Antibody mutations at the surface of a halocyanin domain

The binder covers a patch made mostly of loops, with some helix and strand, on a halocyanin domain-containing protein from Halobacteria. This surface mixes acidic side chains with aromatic and aliphatic ones. Every structure and binding effect described here comes from computation rather than experiment.

Target sequence: MYKTITSGRGNDYGNENETFDGWLDDVNNYTGVVDKMDVEQPEVVVGAEGNRGSFAFEPAAIKVSRGTTVKWVWTGEGGYHNVVDEGSSFESDLVQEEGSTFTHTFDSSGVYKYACTPHEALGMKGVIVVE

Starting antibody Fv: VH: EVQLVESGGGVVQPGGSLRLSCAASGFTFEASIMHWVRQAPGKGLEWVSVIWYDGSRKYYADSVKGRFSISRDDSKNSLYLQMNSLRTEDTALYYCAKRTYLPYSGSPDGVYGILVWGQGTTVTVSS VL: QSVLTQPPSASGTPGQRVTISCSGSSSLIRKYAVNWYQQLPGTAPKLLIYSIDQRASGVPDRFSGSKSGTSASLAISGLQSEDEADYYCAAQLFGSRWVFGGGTKLTVL

Structure prediction before any mutation:
């Protein structure tokens, strides 16, 4: 059923590994990749309930079209959070205030693994799949 | 209580090798993220390396990359640092450190990582 | 040179307020949480402040941490002779990597 996906930013349509090489194995709010290909500006909640506290990105994994701007929105829960790409193609400020936002436009296809750096070991991680 | 006891330090010539050990107790070692941090005499702290709890992720400071190798043996609750091609600038007190979490008082669920330190073991690289 | 920059020394007299700065290249301070450690002579570092402004257990309230723009600060009010020590800022990066500031030697006159 599952296919191995690359750990880089390769193009792997339609057959994604649900664990992304184990990246989401410890993410307890991960239930699968949510299709947002038809959404103009999909939103991801920062500090959602999950991972034994307010340590979640919700949804944990989304799929978007190239050229999509994704918006992260802070709940104000769980203390300070940031949004940091493994490959450093996007890095938010570290903020805690409810209603804070961060945006990034994804122009290149691939799999983007990201985390909240202070809470990475608690499972505060996400994935953006860009097709 | 967390206890971290470093050993294996000593005097070695430039170009030599040394293996440091850290015996850990008072926590679930196999679920921990472990670090080495060093401090040259009269100098500041320098982070050296980290190993994640299953050994799958390792990172090194640029100053030691390619020469040092971090490892762990969960059956012995032990962390290691293999140091090769040693240079005089590697002379330092080497601390074993564990990542732990403390609560954030401004949020009921907020926690933040910090380092808990051992006492250190001394490495001297000299002719 | 350290990615986090601290003044190499600071001084004050008992009862005064001293501030120690920690600045980063680019915008590192803005993006990552900062901890502060105190190191008394001949001892391992001890945590003072974590997550920018949280005091560790047992740390007097005359120690405080803050962040503004690209700089973090440790302030010590009501300076006491036992505050004479080295002080380090530190930031946790992706993958649980760490960077430390160069340290500040605080002298109490």
């Amino acid at each position: 059923m599952y296919k191995t996906i690359t750990s880089g930013r390769g193009n792997d349509y339609g057959n994604e590994n649900e664990t992304f090489d184990g990246w989401l194995d410890d993410v307890n709010n991960y239930t699968g990749v949510v299709d947002k290909m038809d959404v103009e500006q999909p939103e991801v909640v920062v500090g959602a309930e999950g991972n034994r506290g307010s340590f979640a990105f919700e949804p944990a994994a989304i799929k978007v079209s190239r050229g999509t701007t994704v918006k992260w929105v802070w709940t104000g829960e769980g203390g300070y959070h940031n949004v940091v790409d493994e490959g450093s193609s996007f890095e938010s400020d570290l903020v805690q205030e409810e209603g804070s936002t961060f945006t990034h436009t994804f122009d290149s296809s691939g799999v983007y693994k990201y985390a909240c750096t202070p809470h990475e070991a608690l499972g505060m991680k996400g994935v953006i799949v860009v097709e | 209580e967390v206890q971290l006891v470093e050993s294996g330090g000593g005097v070695v010539q430039p170009g030599g090798s040394l293996r440091l050990s850290c015996a850990a107790s008072g926590f679930t070692f196999e679920a921990s993220i472990m670090h080495w941090v060093r401090q040259a005499p009269g100098k500041g702290l320098e982070w050296v390396s980290v190993i994640w709890y299953d050994g799958s992720r390792k990172y090194y400071a640029d100053s030691v990359k390619g020469r040092f190798s971090i490892s762990r043996d969960d059956s012995k609750n032990s962390l290691y640092l293999q140091m090769n091609s040693l240079r005089t600038e590697d002379t330092a007190l080497y601390y074993c450190a564990k990542r732990t979490y403390l609560p954030y008082s401004g949020s009921p669920d907020g926690v933040y990582g910090i380092l808990v330190w051992g006492q250190g073991t001394t490495v001297t690289v000299s002719s | 040179q350290s990615v986090l920059t601290q003044p190499p020394s600071a001084s004050g007299t008992p009862g005064q307020r001293v501030t120690i700065s920690c600045s980063g290249s680019s915008s590192l301070i803005r993006k990552y949480a900062v901890n502060w450690y105190q190191q008394l002579p001949g001892t391992a570092p001890k945590l003072l402040i974590y997550s920018i402004d949280q005091r560790a257990s047992g740390v007097p309230d005359r120690f405080s941490g803050s962040k503004s723009g690209t700089s973090a600060s440790l302030a010590i009010s009501g300076l006491q002779s036992e505050d004479e020590a080295d002080y380090y800022c530190a930031a946790q990066l992706f993958g649980s990597r760490w960077v430390f500031g160069g340290g500040t030697k605080l002298t109490v006159l």

Numbering runs sequentially along each chain. Antibody residues are marked VH or VL, and all others belong to the target. Each design mutates the incumbent, the best design so far, and is compared with it.

Design 1. What does leucine in place of VL Ala33, in CDR-L1, do?

Result: The modelled interface improves. Alanine only grazes the target's Leu94, whereas leucine packs against Tyr80, Leu94 and Pro118, probably filling spare room between these largely nonpolar groups. VL Tyr32 also gains a hydrogen bond to Glu91. This design becomes the incumbent.

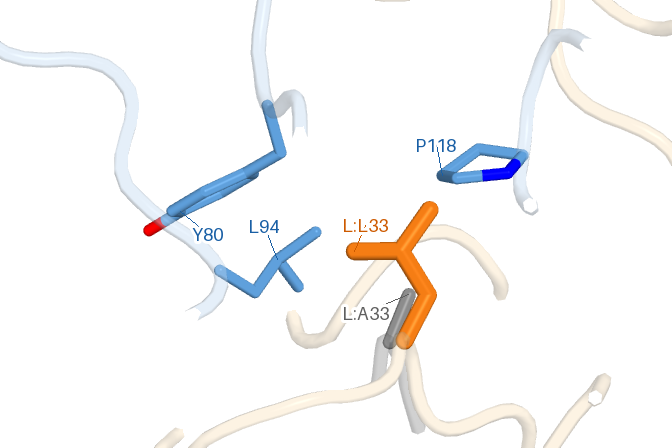
Leucine in place of VL Ala33 near Tyr80, Leu94 and Pro118, with the old side chain gray, the new one orange and target residues blue. These views use one predicted model apiece and draw its polar contacts as dashes; a bond that most other predictions lack is treated as absent in the text.

Design 2. What follows from valine in place of VH Glu30 (CDR-H1) and methionine in place of VL Phe94 (CDR-L3)?

Result: The pair is computed to be highly unfavorable and is dropped. No reliable binding arrangement emerges. VH Glu30 merely brushes Lys3 in the incumbent, but VL Phe94 lies against Trp23, Val84, Asp85, Glu86, Tyr114, Ala115 and Thr117. Exchanging that broad ring for a flexible chain is the likelier cause, though it is not tested alone.

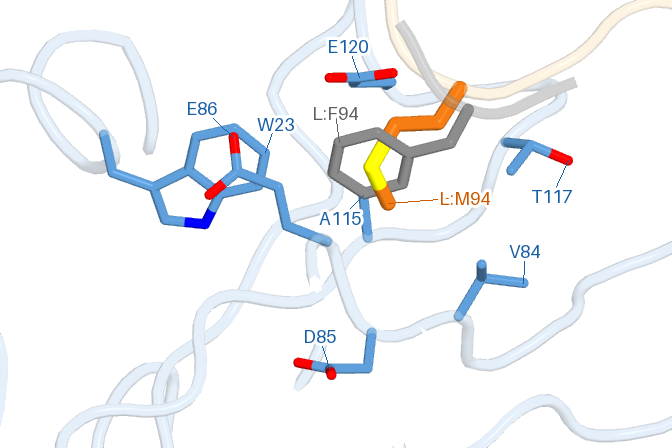
Methionine in place of VL Phe94, with target residues including Trp23, Val84 and Thr117.

Design 3. How does the antibody fare with aspartate in place of VH Glu30, isoleucine in place of VL Leu28 (CDR-L1) and lysine in place of VL Gln92 (CDR-L3)?

Result: These mutations are predicted to destabilize the complex severely, and the incumbent stays. The new contacts are too uncertain to read. Beforehand, VH Glu30 is peripheral, VL Leu28 has no lasting target contact, and VL Gln92 hydrogen-bonds to the backbone of Thr117.

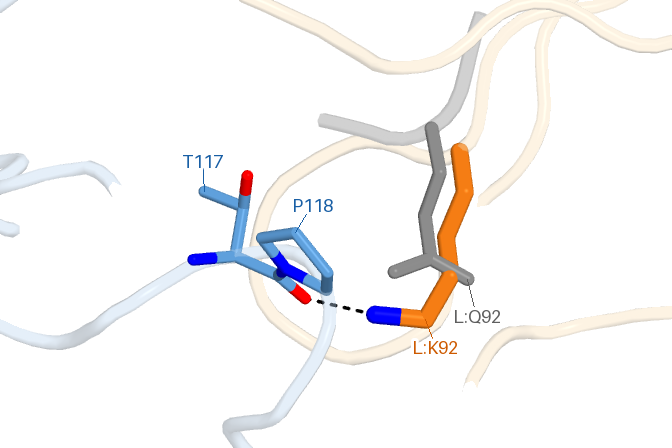
Lysine in place of VL Gln92, with the target's Thr117 and Pro118.

Design 4. What does lysine in place of VL Gln92 do by itself?

Result: It is predicted to diminish binding sharply and is not kept. A longer, positive side chain replaces the neutral amide that bonds to Thr117, and the antibody can no longer be placed with confidence. This mutation alone could account for design 3.

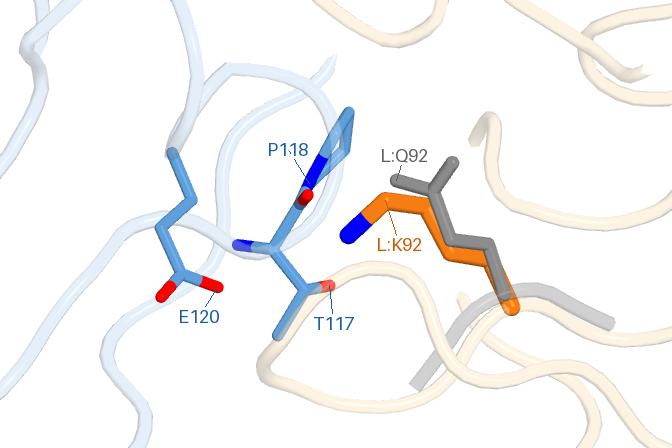
Lysine in place of VL Gln92, laid onto the earlier design's pose, with Thr117, Pro118 and Glu120.

Design 5. What happens with leucine in place of VH Ile33 (CDR-H1), proline in place of VH Ser105 (CDR-H3) and lysine in place of VL Gln92?

Result: The modelled interface deteriorates greatly, so the incumbent stands. In it, VH Ile33 just reaches Ala121 and VH Ser105 has no steady target partner. The variant yields no trustworthy structure, and since the lysine alone has that effect, little is learned about the VH mutations.

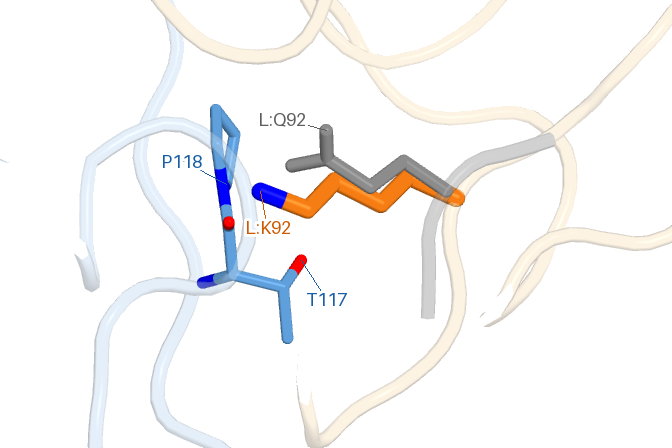
Lysine in place of VL Gln92, overlaid on the earlier design's pose, beside Thr117 and Pro118.

Design 6. What is the effect of isoleucine in place of VH Arg99 (CDR-H3) and glutamate in place of VL Gly95 (CDR-L3)?

Result: Together they are predicted to impair binding heavily, and neither is retained. Isoleucine loses arginine's hydrogen bond to the Pro118 backbone. VL Glu95 keeps the backbone bond to Glu120 but brings negative charge close to Glu86. The antibody shifts, gaining VH contacts with Ala121 and Ser54 while losing VL packing on Val84 and Tyr80. Both the lost bond and charge repulsion may contribute.

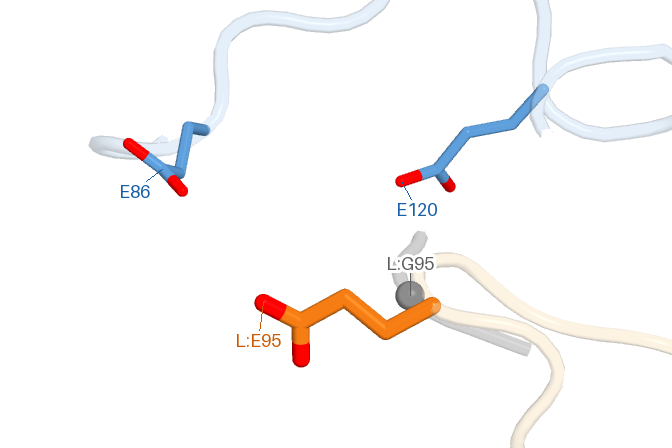
Glutamate in place of VL Gly95, with the target's Glu86 and Glu120.

Design 7. How about phenylalanine in place of VH Ile33 and tryptophan in place of VH Asp54 (CDR-H2)?

Result: The combination is computed to be very unfavorable and is discarded. The original isoleucine lightly touches Ala121, and the aspartate makes no consistent target contact. The larger rings may crowd the neighboring loops, but without a dependable structure the contacts offer no explanation.

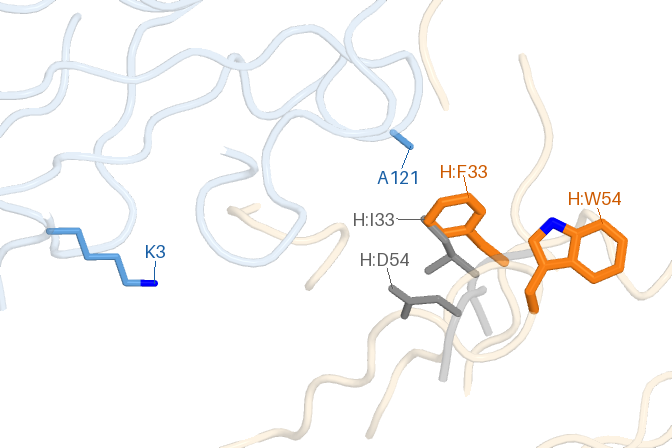
Phenylalanine in place of VH Ile33 and tryptophan in place of VH Asp54, with Lys3 and Ala121.

Design 8. What comes of tryptophan in place of VH Arg57 (CDR-H2), histidine in place of VH Ser107 (CDR-H3) and tyrosine in place of VL Arg30 (CDR-L1)?

Result: A large loss of binding is predicted, and the incumbent remains. VH Arg57, although near the positive Lys125, forms a salt bridge with Glu120, and VL Arg30 forms another with Asp93. VH Ser107 has no stable target contact. Uncharged rings cannot reproduce those bridges, but the variant's placement is uncertain and no single mutation can be blamed.

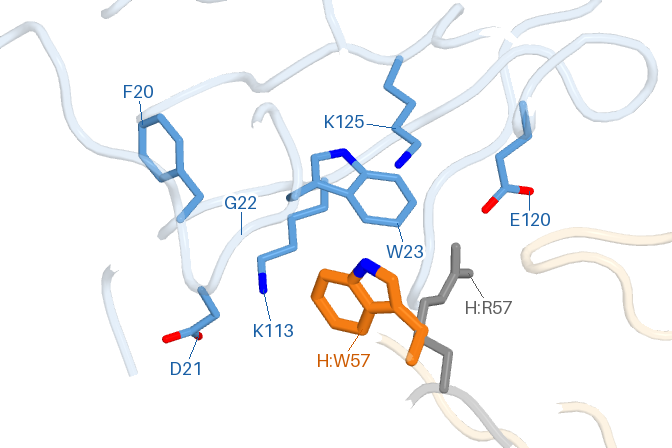
Tryptophan in place of VH Arg57, with target residues including Trp23, Glu120 and Lys125.

Design 9. What changes with leucine in place of VH Tyr112 (CDR-H3) and glutamate in place of VL Arg30?

Result: Predicted binding is essentially unchanged, and the incumbent is kept. The tyrosine only skims Pro118 in the incumbent, and leucine skims Pro118 and Ala121. VL Glu30 gives up the packing and salt bridge with Asp93 but preserves the backbone-to-backbone hydrogen bond with the target's Leu94. That bridge seems dispensable, unless the leucine compensates.

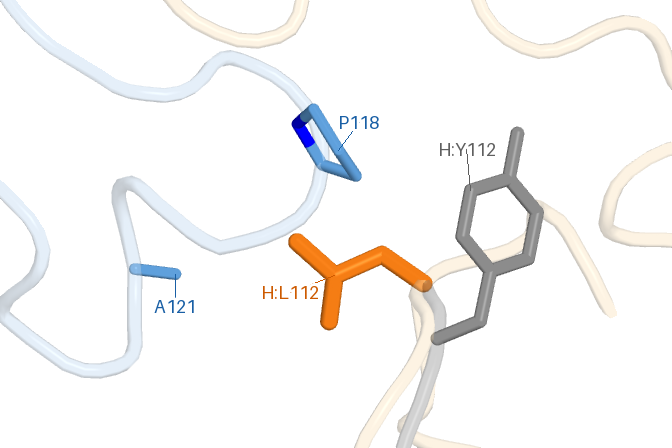
Leucine in place of VH Tyr112, with the target's Pro118 and Ala121.

Design 10. What do aspartate in place of VH Glu30, leucine in place of VH Ile33 and aspartate in place of VH Leu115 (CDR-H3) do together?

Result: They are predicted to stabilize the complex, and all enter the new incumbent. VH Leu33 packs on Ala121, which isoleucine only grazed, while neither new aspartate holds a target contact. VH Asp109 gains a backbone hydrogen bond to His119, and VL Tyr32 loses its packing on Val84. A better fit against alanine's methyl group is plausible, but the credit belongs to the set.

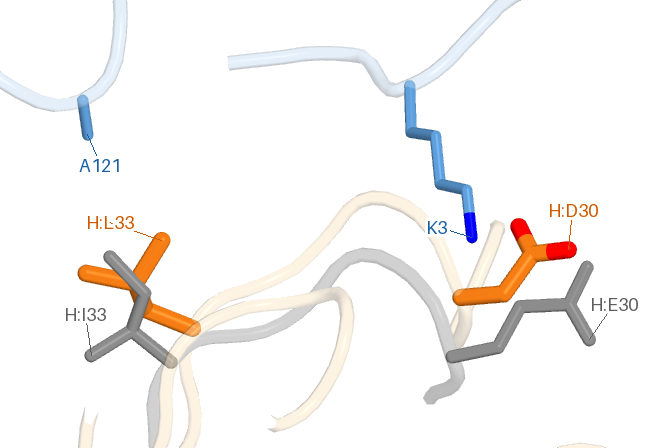
Leucine in place of VH Ile33 and aspartate in place of VH Glu30, with Ala121 and Lys3.

Design 11. How do methionine in place of VL Tyr32 (CDR-L1) and leucine in place of VL Phe94 perform?

Result: The modelled interface deteriorates, and both are set aside. Methionine loses tyrosine's hydrogen bond to Glu91 and its packing on Thr117, only brushing the target's Leu94. The new leucine meets Val84, Glu86 and Glu120 but misses Trp23, Ala115 and Thr117. VL Gln92 now packs on Thr117, apparently too little to make up for the rings.

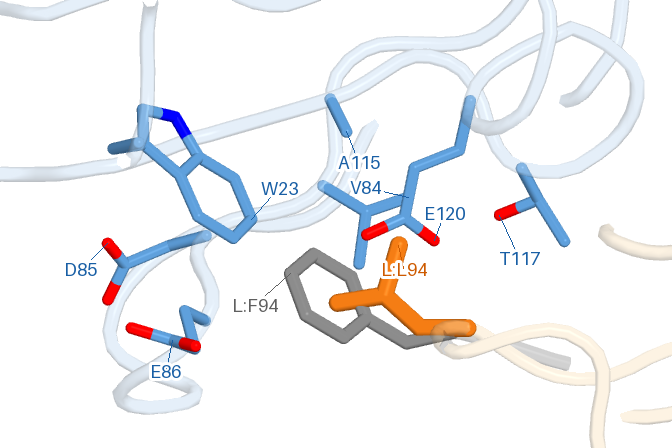
Leucine in place of VL Phe94, with target residues including Trp23, Val84, Glu86 and Glu120.

Design 12. What does lysine in place of VL Gln92 do in the present incumbent?

Result: It is predicted to impair binding and is not adopted. Glutamine here only lightly touches Thr117 and Pro118. Lysine hydrogen-bonds to the Pro118 backbone, while VH Tyr101 loses its packing on Ala121. A new hydrogen bond does not guarantee a net gain.

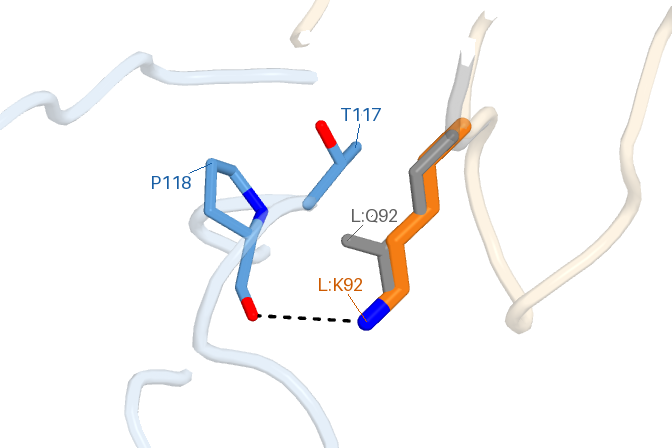
Lysine in place of VL Gln92, next to Thr117 and Pro118.

Design 13. What happens with asparagine in place of both VL Arg30 and VL Phe94?

Result: This is computed to be strongly unfavorable, leaving the incumbent as it is. VL Asn30 keeps only the backbone bond to the target's Leu94. The small, polar VL Asn94 makes just glancing contact with Val84 and Thr117, although VH Pro103 gains packing on Phe55. Since design 9 tolerates losing the Asp93 bridge, the missing phenylalanine probably matters more.

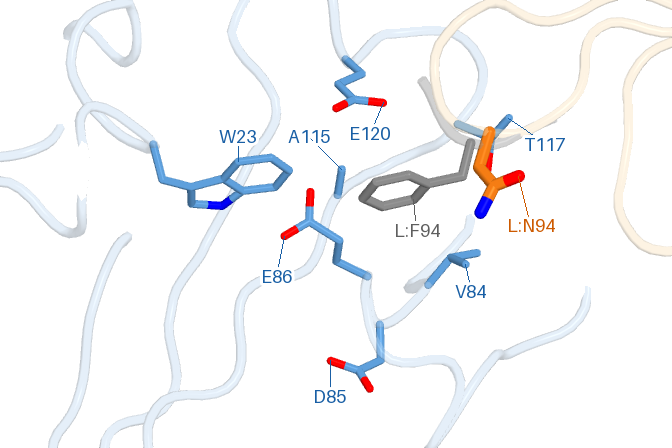
Asparagine in place of VL Phe94, with target residues including Trp23, Val84 and Thr117.

Design 14. What follows from glutamate in place of VH Arg99 with lysine in place of VL Gln92?

Result: The pair is predicted to boost binding, and this design becomes the incumbent. Arginine grazes Pro118, whereas glutamate has no persistent target contact. Lysine, reaching further than glutamine, both hydrogen-bonds to the Pro118 backbone and packs on that residue. VL Tyr32 regains Val84, while VH Val111 loses its packing on Leu122.

Only the glutamate distinguishes this from design 12. Both VH Arg99 and VL Lys92 can reach Pro118, so reversing the arginine's charge may relieve repulsion between them. The glutamate is not tested without the lysine.

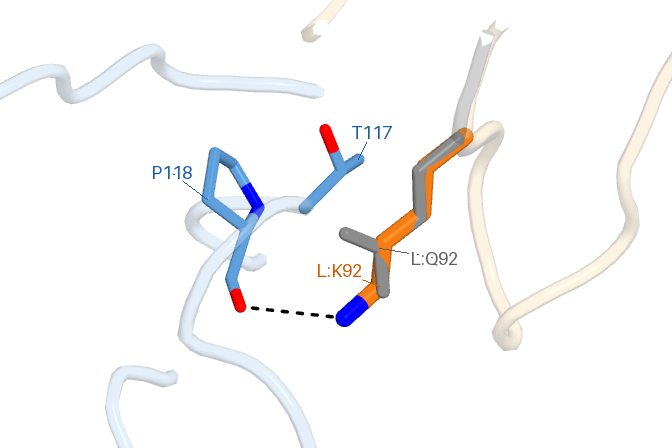
Lysine in place of VL Gln92, shown with Thr117 and Pro118.

Design 15. What does methionine in place of VH Pro103, in CDR-H3, do?

Result: The modelled interface is about as good as before, and proline stays. Methionine keeps the packing on Leu122 but trades Phe55 for Arg52. VH Tyr104 also engages Arg52, and VH Val111 packs on His119. Meanwhile VL Tyr32 leaves Val84 and VL Lys67 loses its hydrogen bond to the target's Leu94 backbone. Gains and losses appear to cancel.

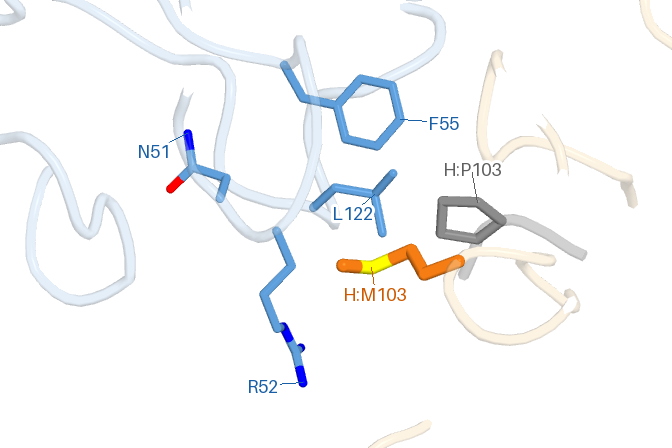
Methionine in place of VH Pro103, with Asn51, Arg52, Phe55 and Leu122.

Design 14 is the best overall, with a confidently modelled interface and predicted binding far better than at the start. It carries VH Asp30, Leu33, Glu99 and Asp115, together with VL Leu33 and Lys92.

Final sequence: VH: EVQLVESGGGVVQPGGSLRLSCAASGFTFDASLMHWVRQAPGKGLEWVSVIWYDGSRKYYADSVKGRFSISRDDSKNSLYLQMNSLRTEDTALYYCAKETYLPYSGSPDGVYGIDVWGQGTTVTVSS VL: QSVLTQPPSASGTPGQRVTISCSGSSSLIRKYLVNWYQQLPGTAPKLLIYSIDQRASGVPDRFSGSKSGTSASLAISGLQSEDEADYYCAAKLFGSRWVFGGGTKLTVL

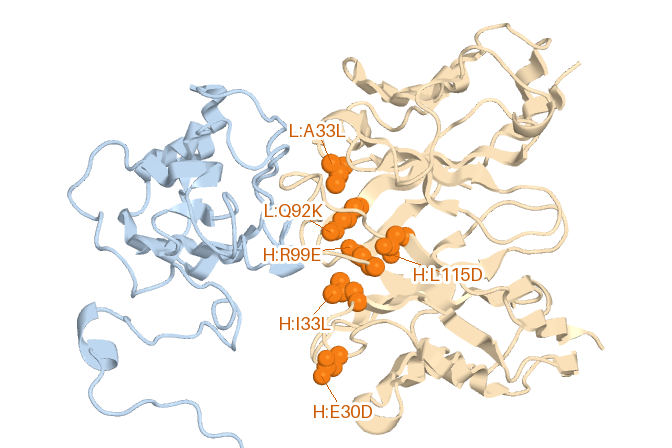
The final complex, with the target pale blue, the antibody pale orange and side chains that differ from the start as orange spheres.

For this target, the predictions favor leucine at VL 33, against Tyr80, Leu94 and Pro118, and phenylalanine at VL 94, across Trp23, Val84, Ala115 and Thr117. Every replacement of that phenylalanine fares worse, though always alongside another mutation. They also favor keeping VL Tyr32 and VL Lys31 opposite Glu91, and VH Arg57 opposite Glu120, although these are not tested singly. VH Trp52, Tyr101 and Pro103 supply ring packing along the helical stretch from Glu120 to Leu122. Near Pro118, lysine at VL 92 is favored when paired with glutamate at VH 99, while VL 30, VH 103 and VH 112 appear more tolerant.

The predictions argue against VL Lys92 while VH Arg99 remains. With less certainty, they also discourage an acidic side chain at VL 95, near Glu86, and bulky rings introduced together at VH 33 and VH 54.